The target is a putative pre-16S rRNA nuclease from the Microgenomates group, possibly a single domain of the full protein.

Target sequence: MPVTLAFDIGLAHTGVAISYENKIAEGLTTIHTQNLDLLQQEIIDLVKRYQPDILVFGIPQKGPLPQHVGLLKNKLEATLSLPIILVNEDLSTRLATRAMIDANKGPRYRRLNNHQVAAASILQFYLDNLIE

The site is a largely nonpolar surface of strands, helices and loops, running from around Ile54 and Pro83 past Val87 to Phe125, Tyr126 and the chain's tail. Facing it is an 81-residue minibinder with two helices.

Starting binder: SEEEEKKKQIKEIRMILAMLKMPRNILMGLLEFYHKKHKKLSDPKSEEAKKILDKMKSLAAQIEIVDKKIAKYRQELRKLQ

The predicted pose of the binder on its target:
């Protein structure tokens, strides 16, 4: 029953969500940095604290971030012995996931900022499509 | 109108197909990770190797179910076009 951390990686903000064995994605925190070395350090600290089995990085499909996140993944894989999965998000996927989360999910996502909602949306849709 | 309802259904199905890429990509990435981990093992008959193969089989089964959902929605889309 894997613990999963999902990251919505942006230029200045990275939203973080977590799921435990109950398959419910919860917003966790937002990392505020443009520095990839600091982002790497924050991710390592979260891994130490929450002991996840899987990391998921949601990234925009275009722009400079995909290359930067690929370098980050490679550095983290050298340090961590767990799967780090990149998910490229186009605009329609982000809008559809956000709309699905907003519809009748209750108030747990309404108090989160947009970055945390994006991370939780990625994670929740993944969990919703797993076989029990 | 019926034409407007049909356009709405097409848009909805295309959105669902776009969303299904994400769980499929995550499952494929996990399968690839465990495939690499399995290839690094010196003993393919060890208990660790058996556990990794079981994870890979479970991931493949989940990918197949997602692919069946994708095929079903693609067929629905063709009927509307």
């Amino acid at each position: 029953m894997p613990v999963t951390l999902a990251f919505d990686i942006g230029l200045a903000h990275t939203g973080v969500a977590i799921s435990y064995e109950n398959k419910i994605a919860e917003g966790l925190t937002t990392i505020h940095t443009q520095n990839l070395d600091l982002l790497q350090q924050e991710i390592i600290d979260l891994v130490k604290r929450y002991q996840p089995d899987i990391l998921v990085f949601g990234i925009p499909q275009k722009g400079p971030l995909p290359q930067h996140v690929g370098l980050l993944k490679n550095k983290l894989e050298a340090t961590l012995s767990l799967p780090i999965i990149l998910v490229n998000e186009d605009l329609s996927t982000r809008l559809a996931t956000r709309a699905m989360i907003d519809a009748n999910k209750g108030p747990r996502y309404r108090r989160l900022n947009n970055h945390q909602v994006a991370a939780a949306s990625i994670l929740q849709f993944y969990l919703d499509n797993l076989i029990e | 109108s019926e034409e407007e309802e049909k356009k709405k259904q097409i848009k909805e199905i295309r959105m669902i197909l776009a969303m299904l890429k994400m769980p499929r990509n995550i499952l494929m990435g996990l399968l690839e990770f465990y495939h690499k981990k399995h290839k690094k093992l010196s003993d393919p008959k060890s208990e660790e190797a058996k556990k990794i193969l079981d994870k890979m089989k479970s991931l493949a089964a989940q990918i197949e179910i997602v692919d069946k959902k994708i095929a079903k929605y693609r067929q629905e889309l063709r009927k509307l076009q």

Every structure and binding outcome here is computed, not measured. Each variant is built from and compared with the incumbent, the best design so far.

## Variant 1: Q62E

Imagine the starting binder with only Q62E changed. How does its predicted affinity compare?

Prediction: Much lower.

Gln62, on the binder's second helix, lies against target Leu130 and Ile131. With glutamate, no reliable complex emerges. The shapes are similar, so the likely problem is a negative charge beside nonpolar groups.

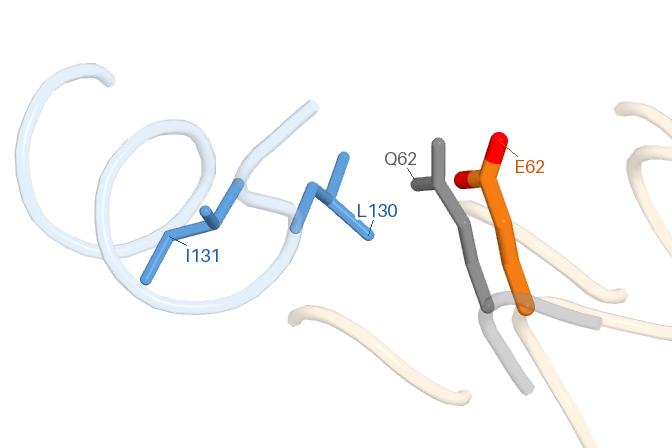
Q62E beside target Leu130 and Ile131, with the old side chain gray, the new orange and target residues blue. Dashes in these pictures mark polar contacts in a single prediction; a bond that most other predictions lack is treated as absent in the text.

## Variant 2: L30V+K68E

Should L30V+K68E be avoided?

Prediction: No, it greatly boosts modelled binding.

On the binder's first helix, Val30 meets the same nonpolar patch as leucine: target Ile54, Pro83 and Ile85. Position 68, on the second, has no persistent contact with either charge. These contacts do not explain the gain or show which change produces it. Both enter the incumbent.

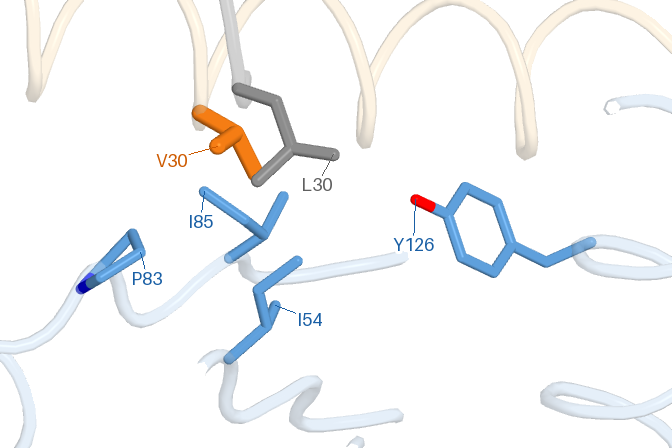
L30V with target Ile54, Pro83, Ile85 and Tyr126.

## Variant 3: L20Q

What is the computed verdict on L20Q?

Prediction: Unfavorable, with far weaker binding.

First-helix Leu20 only grazes target Phe125 and Asn129, yet glutamine leaves the binder without a dependable placement. Leucine may support the binder's own fold or shelter the interface edge.

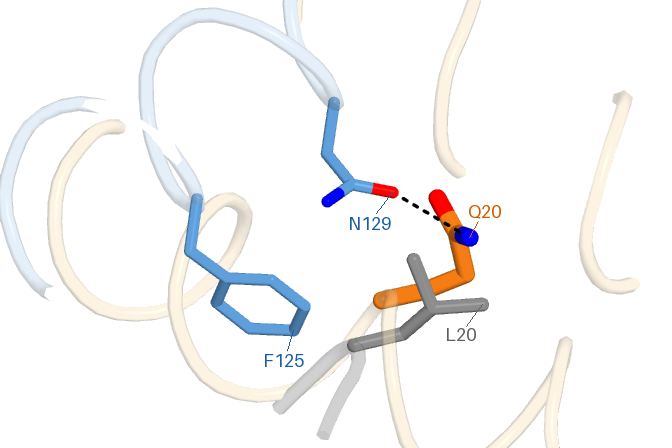
L20Q near target Phe125 and Asn129.

## Variant 4: F33N

Is F33N expected to bind tighter, looser or the same?

Prediction: Much looser.

First-helix Phe33 covers the target loop of Ser81, Leu82 and Pro83. With asparagine, the docking becomes uncertain, probably because a small polar amide cannot replace the ring's broad nonpolar surface.

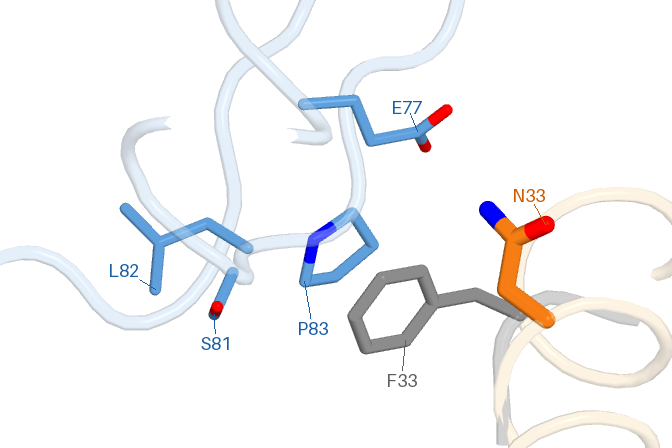
F33N laid onto the earlier design's pose, with target Glu77, Ser81, Leu82 and Pro83.

## Variant 5: K57N

Suppose only K57N changes. What happens to predicted affinity?

Prediction: It falls.

Neither residue at this second-helix position holds a contact with the target, so the cause is unclear. Asparagine's poorer fit to helices is one possibility.

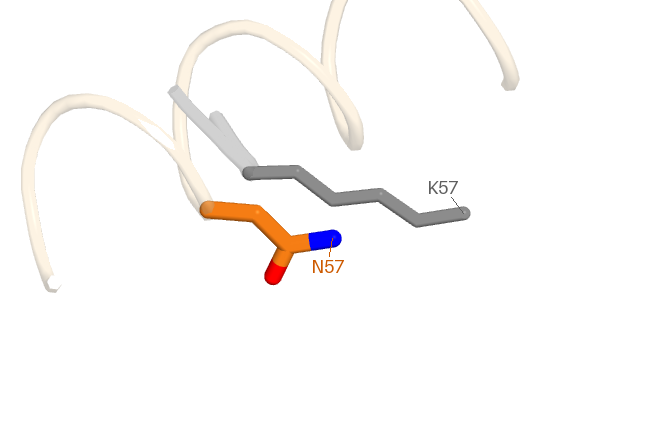
K57N, with no target residue close enough to draw.

## Variant 6: N25L

Is N25L a change to avoid?

Prediction: Yes, modelled binding drops.

First-helix Asn25 brushes target Ile85, whereas leucine settles against target Val87. That pairing looks chemically suitable and leaves the loss unexplained. An added nonpolar contact does not guarantee a better design.

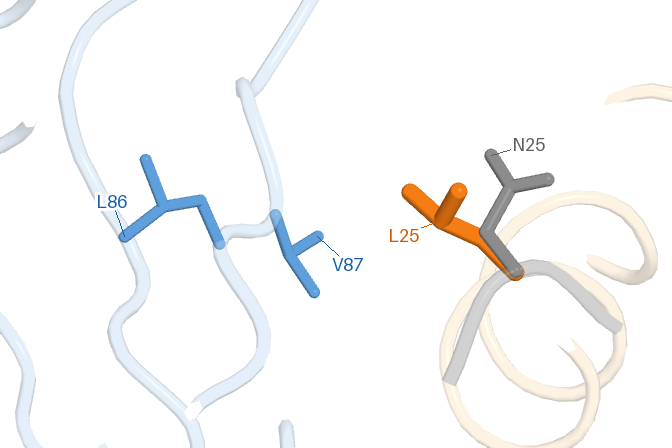
N25L beside target Leu86 and Val87.

## Variant 7: V66I

What is the predicted verdict on V66I?

Prediction: Unfavorable, with weaker binding.

Valine and isoleucine at this second-helix position both just skim target Asn129. The contacts offer no explanation, though the extra carbon might crowd the binder's own packing.

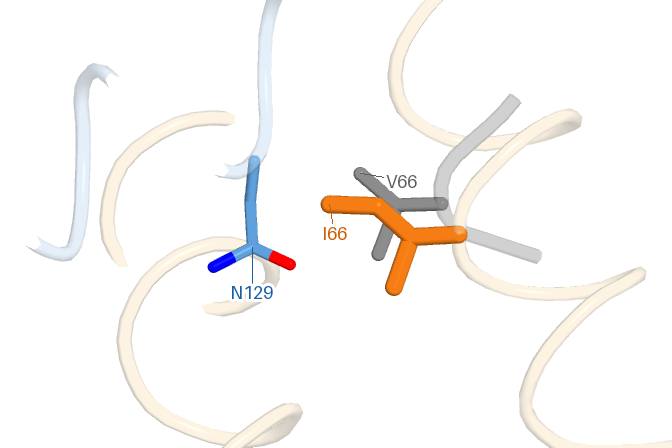
V66I near target Asn129.

## Variant 8: M22L+P23Q

Tighter, looser or the same: what is expected of M22L+P23Q?

Prediction: Far looser.

These first-helix residues sit centrally, Met22 against target Val87, Ile122 and Phe125, and Pro23 against target Phe125, Tyr126 and Asn129. The variant finds no convincing binding position. Branched leucine may fit less well than flexible methionine, or glutamine may suit the aromatic rings less than proline does; the pair cannot tell us which.

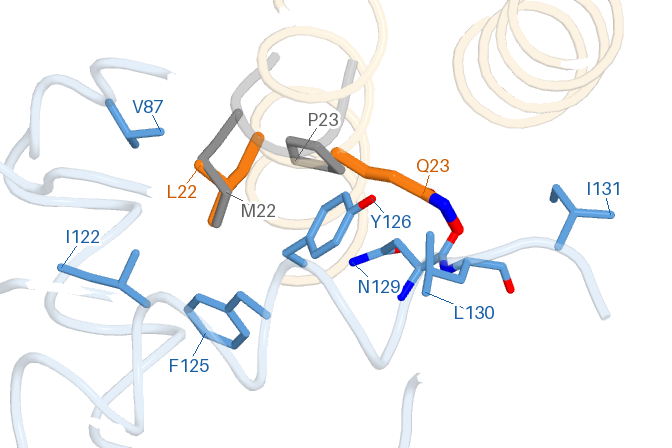
M22L+P23Q with target residues including Val87, Ile122, Phe125, Tyr126 and Asn129.

## Variant 9: K69S

Picture the incumbent with K69S alone. How does its computed affinity compare?

Prediction: Much lower.

Lys69 reaches from the second helix to hydrogen-bond with target Asn129. Serine is presumably too short to do so, and the complex is no longer reliably predicted.

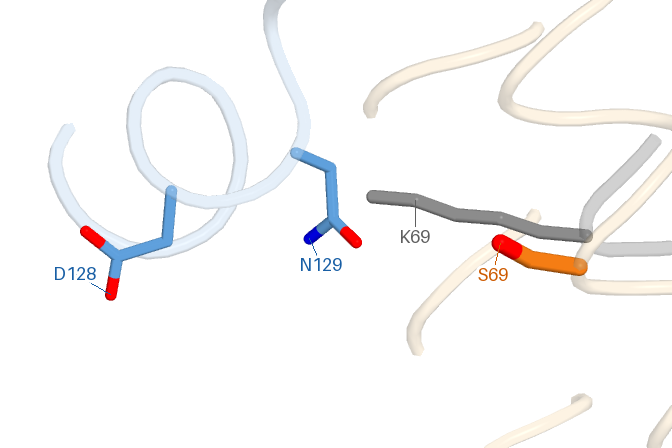
K69S near target Asp128 and Asn129.

## Variant 10: M15Y+F33V

Should M15Y+F33V be avoided?

Prediction: Yes, modelled binding drops sharply.

In the incumbent's first helix, Met15 has no lasting target contact, while Phe33 covers target Ser81, Leu82 and Pro83. No trustworthy arrangement emerges after the changes. Losing the ring is a plausible cause, given F33N, but the bulky tyrosine may also contribute.

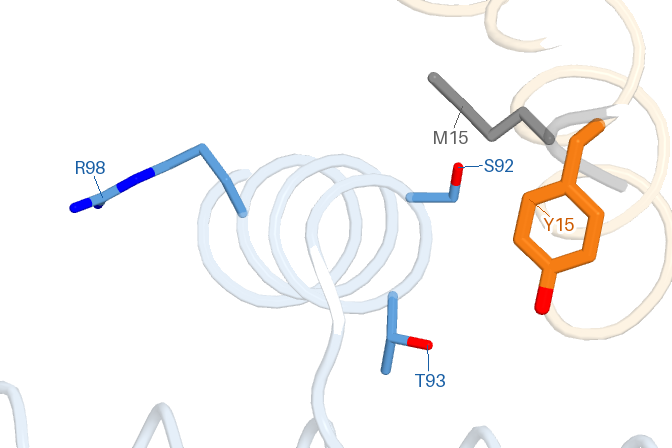
M15Y near target Ser92, Thr93 and Arg98.

## Variant 11: V30T

What is the computed verdict on V30T?

Prediction: Strongly unfavorable, with much weaker binding.

Threonine at binder position 30 keeps valine's contacts with target Ile54 and Pro83 but loses Ile85. It replaces a methyl with a hydroxyl at nearly constant size, which suggests that this patch wants a nonpolar partner.

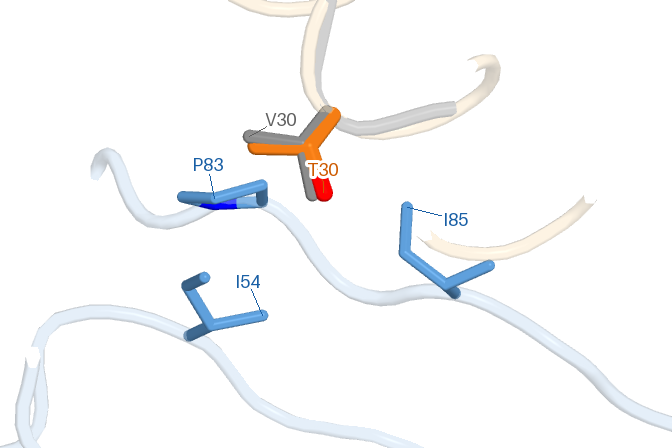
V30T with target Ile54, Pro83 and Ile85.

## Variant 12: I65P

Is I65P predicted to bind tighter, looser or the same?

Prediction: Much looser.

Second-helix Ile65 has no consistent target contact in this incumbent. Proline gains one with target Ile131, but binder Gln62 loses target Leu130, and binder Lys69 loses its hydrogen bond to target Asn129. Lacking a backbone NH, proline probably distorts the helix carrying both.

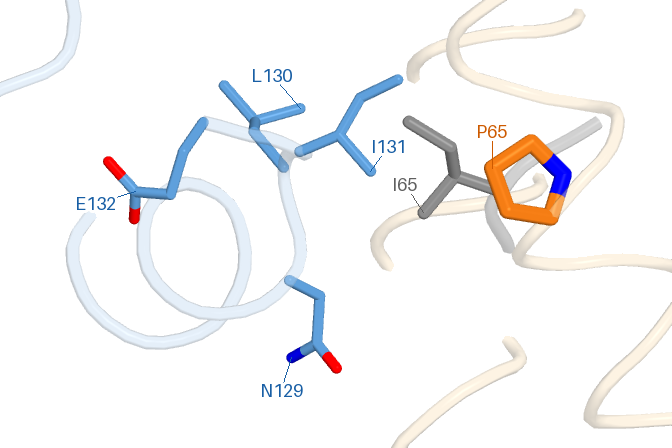
I65P beside target Asn129, Leu130, Ile131 and Glu132.

## Variant 13: L20V+L27I

Imagine a version differing only by L20V+L27I. How does its predicted affinity compare?

Prediction: Far lower.

Binder Val20, like leucine, merely grazes target Phe125 and Asn129. Further along the first helix, Leu27 meets target Tyr126 and Leu130, while isoleucine keeps only Leu130. That loss may matter, as may adding side chains that branch near the backbone and suit helices less well. Neither change is isolated.

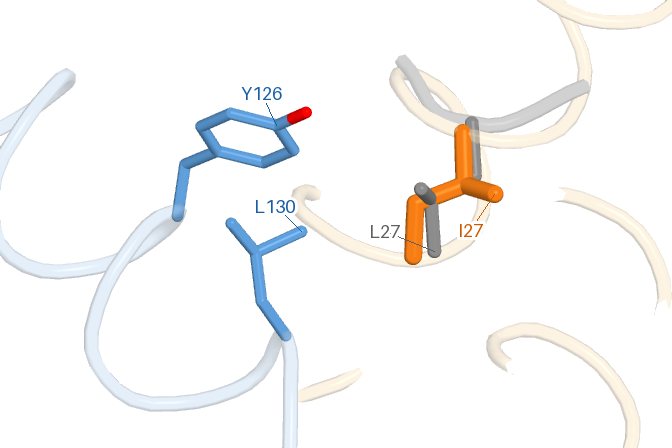
L27I beside target Tyr126 and Leu130.

## Variant 14: A18K

Is A18K best avoided?

Prediction: No, it boosts modelled binding.

First-helix Ala18 has no stable contact in the incumbent; lysine lightly touches target Glu89 and Thr93. Binder Met15 also gains packing against target Thr93, and binder Leu20 against target Phe125. Attraction to the glutamate may help seat the helix, although no salt bridge is established. A18K joins the incumbent.

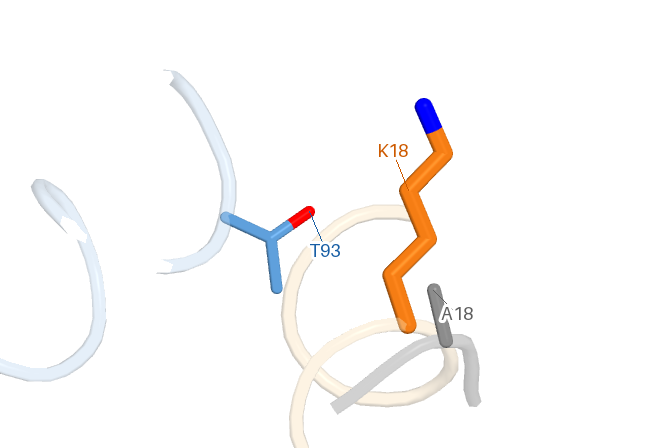
A18K near target Thr93.

## Variant 15: I70L

What is the predicted verdict on I70L?

Prediction: Indifferent, with no real change.

Neither side chain at this second-helix position engages the target steadily, and their similar size and chemistry presumably make the swap tolerable. The incumbent keeps Ile70.

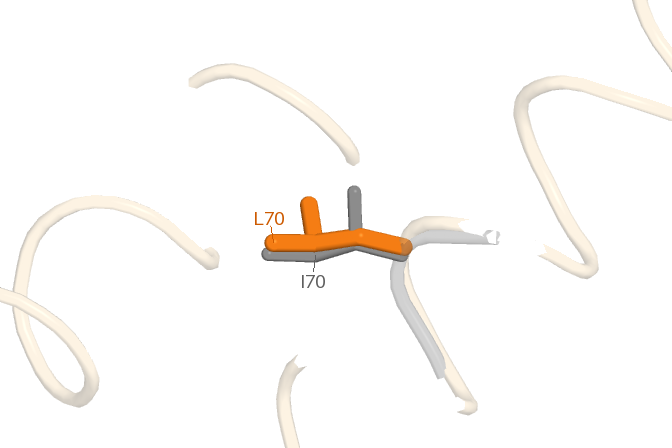
I70L, with no target residue close enough to draw.

## Variant 16: I65N

Tighter, looser or the same: what is expected of I65N?

Prediction: Tighter.

Binder Ile65 now rests against target Ile131. Asparagine preserves that contact and adds a hydrogen bond to the backbone of target Asn129. Its amide supplies a polar partner that isoleucine cannot, which likely explains the gain. I65N is carried forward.

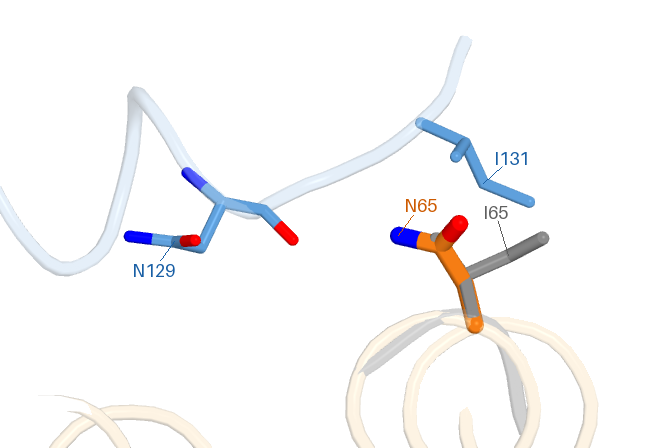
I65N with target Asn129 and Ile131.

## Variant 17: V30L

Suppose the incumbent differs only by V30L. How does its computed affinity compare?

Prediction: Roughly unchanged.

Both residues meet target Ile54, Pro83 and Ile85, although with leucine binder Phe33 loses target Ser81. Either nonpolar side chain seems acceptable. This hints that K68E mattered in the earlier pair, but the binder has since changed elsewhere. Val30 stays.

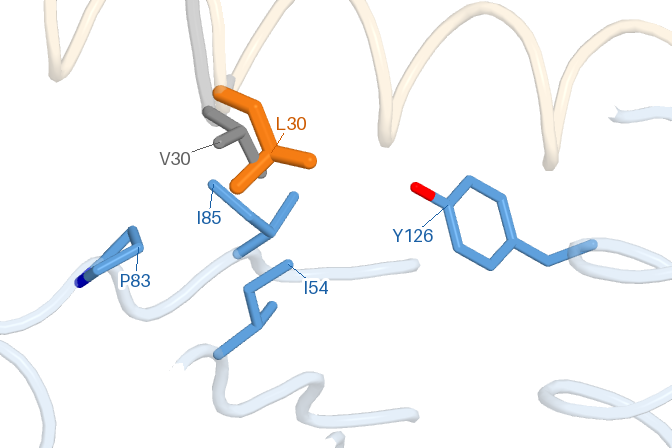
V30L with target Ile54, Pro83, Ile85 and Tyr126.

## Variant 18: Q62Y

Should Q62Y be avoided?

Prediction: Yes, modelled binding falls steeply.

Binder Gln62 now lies against target Leu130 and Ile131 and hydrogen-bonds to the latter's backbone. Tyrosine holds no steady contact, and the binder shifts: its Met15 leaves target Ser92 and Thr93, and its Leu20 leaves target Phe125. Together with Q62E, this suggests that both glutamine's size and its neutral amide matter.

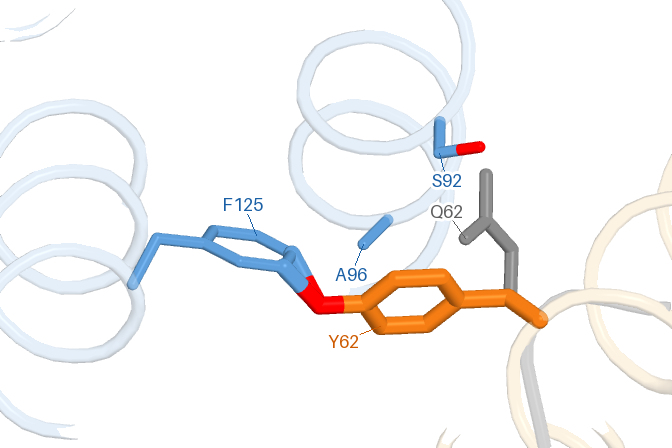
Q62Y, with the old binder laid onto the new pose and target Ser92, Ala96 and Phe125 drawn.

## Variant 19: F33N

What is the computed verdict on F33N in the present incumbent?

Prediction: Unfavorable, with far weaker binding.

Binder Phe33 still covers target Ser81, Leu82 and Pro83, and asparagine again yields no reliable complex. The improvements elsewhere apparently cannot compensate for the missing ring.

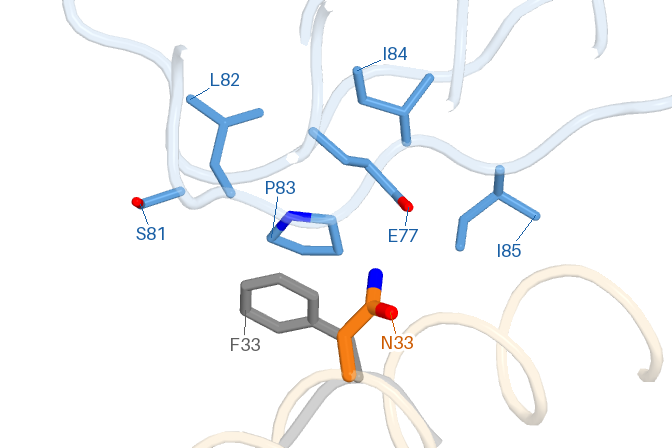
F33N laid onto the earlier design's pose, with target Glu77 and Ser81 through Ile85.

## What this target favors

The best design carries A18K+L30V+I65N+K68E. It is predicted to bind far better than the start, with a confidently modelled interface.

Final binder: SEEEEKKKQIKEIRMILKMLKMPRNILMGVLEFYHKKHKKLSDPKSEEAKKILDKMKSLAAQIENVDEKIAKYRQELRKLQ

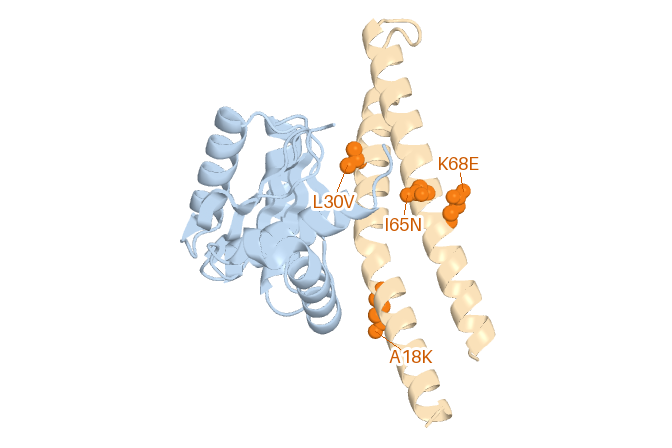
The final complex, target pale blue and binder pale orange, with side chains that differ from the start as orange spheres.

The predictions favor a nonpolar face on the binder's first helix. Met15 and Met19 cover the target helix around Ala96, and Ile26 meets target Val56, Ile85, Val87 and Tyr126, though their individual importance is untested. Leu20, Met22, Pro23 and Leu27 gather around target Phe125 and Tyr126. Binder position 30 takes valine or leucine, Phe33 supplies a broad ring for the target's Pro83 loop, and lysine is preferred to alanine at binder position 18, near target Glu89.

On the second helix, the predictions favor polar side chains of suitable reach: Gln62 for the backbone of target Ile131, Asn65 for the backbone of target Asn129, and Lys69 for Asn129 as well.

They argue against polar replacements at binder positions 20, 30 and 33, glutamate or tyrosine at 62, proline at 65, and serine at 69. Even peripheral changes such as N25L, K57N and V66I carry a predicted cost, so a position with little target contact is not automatically free to vary.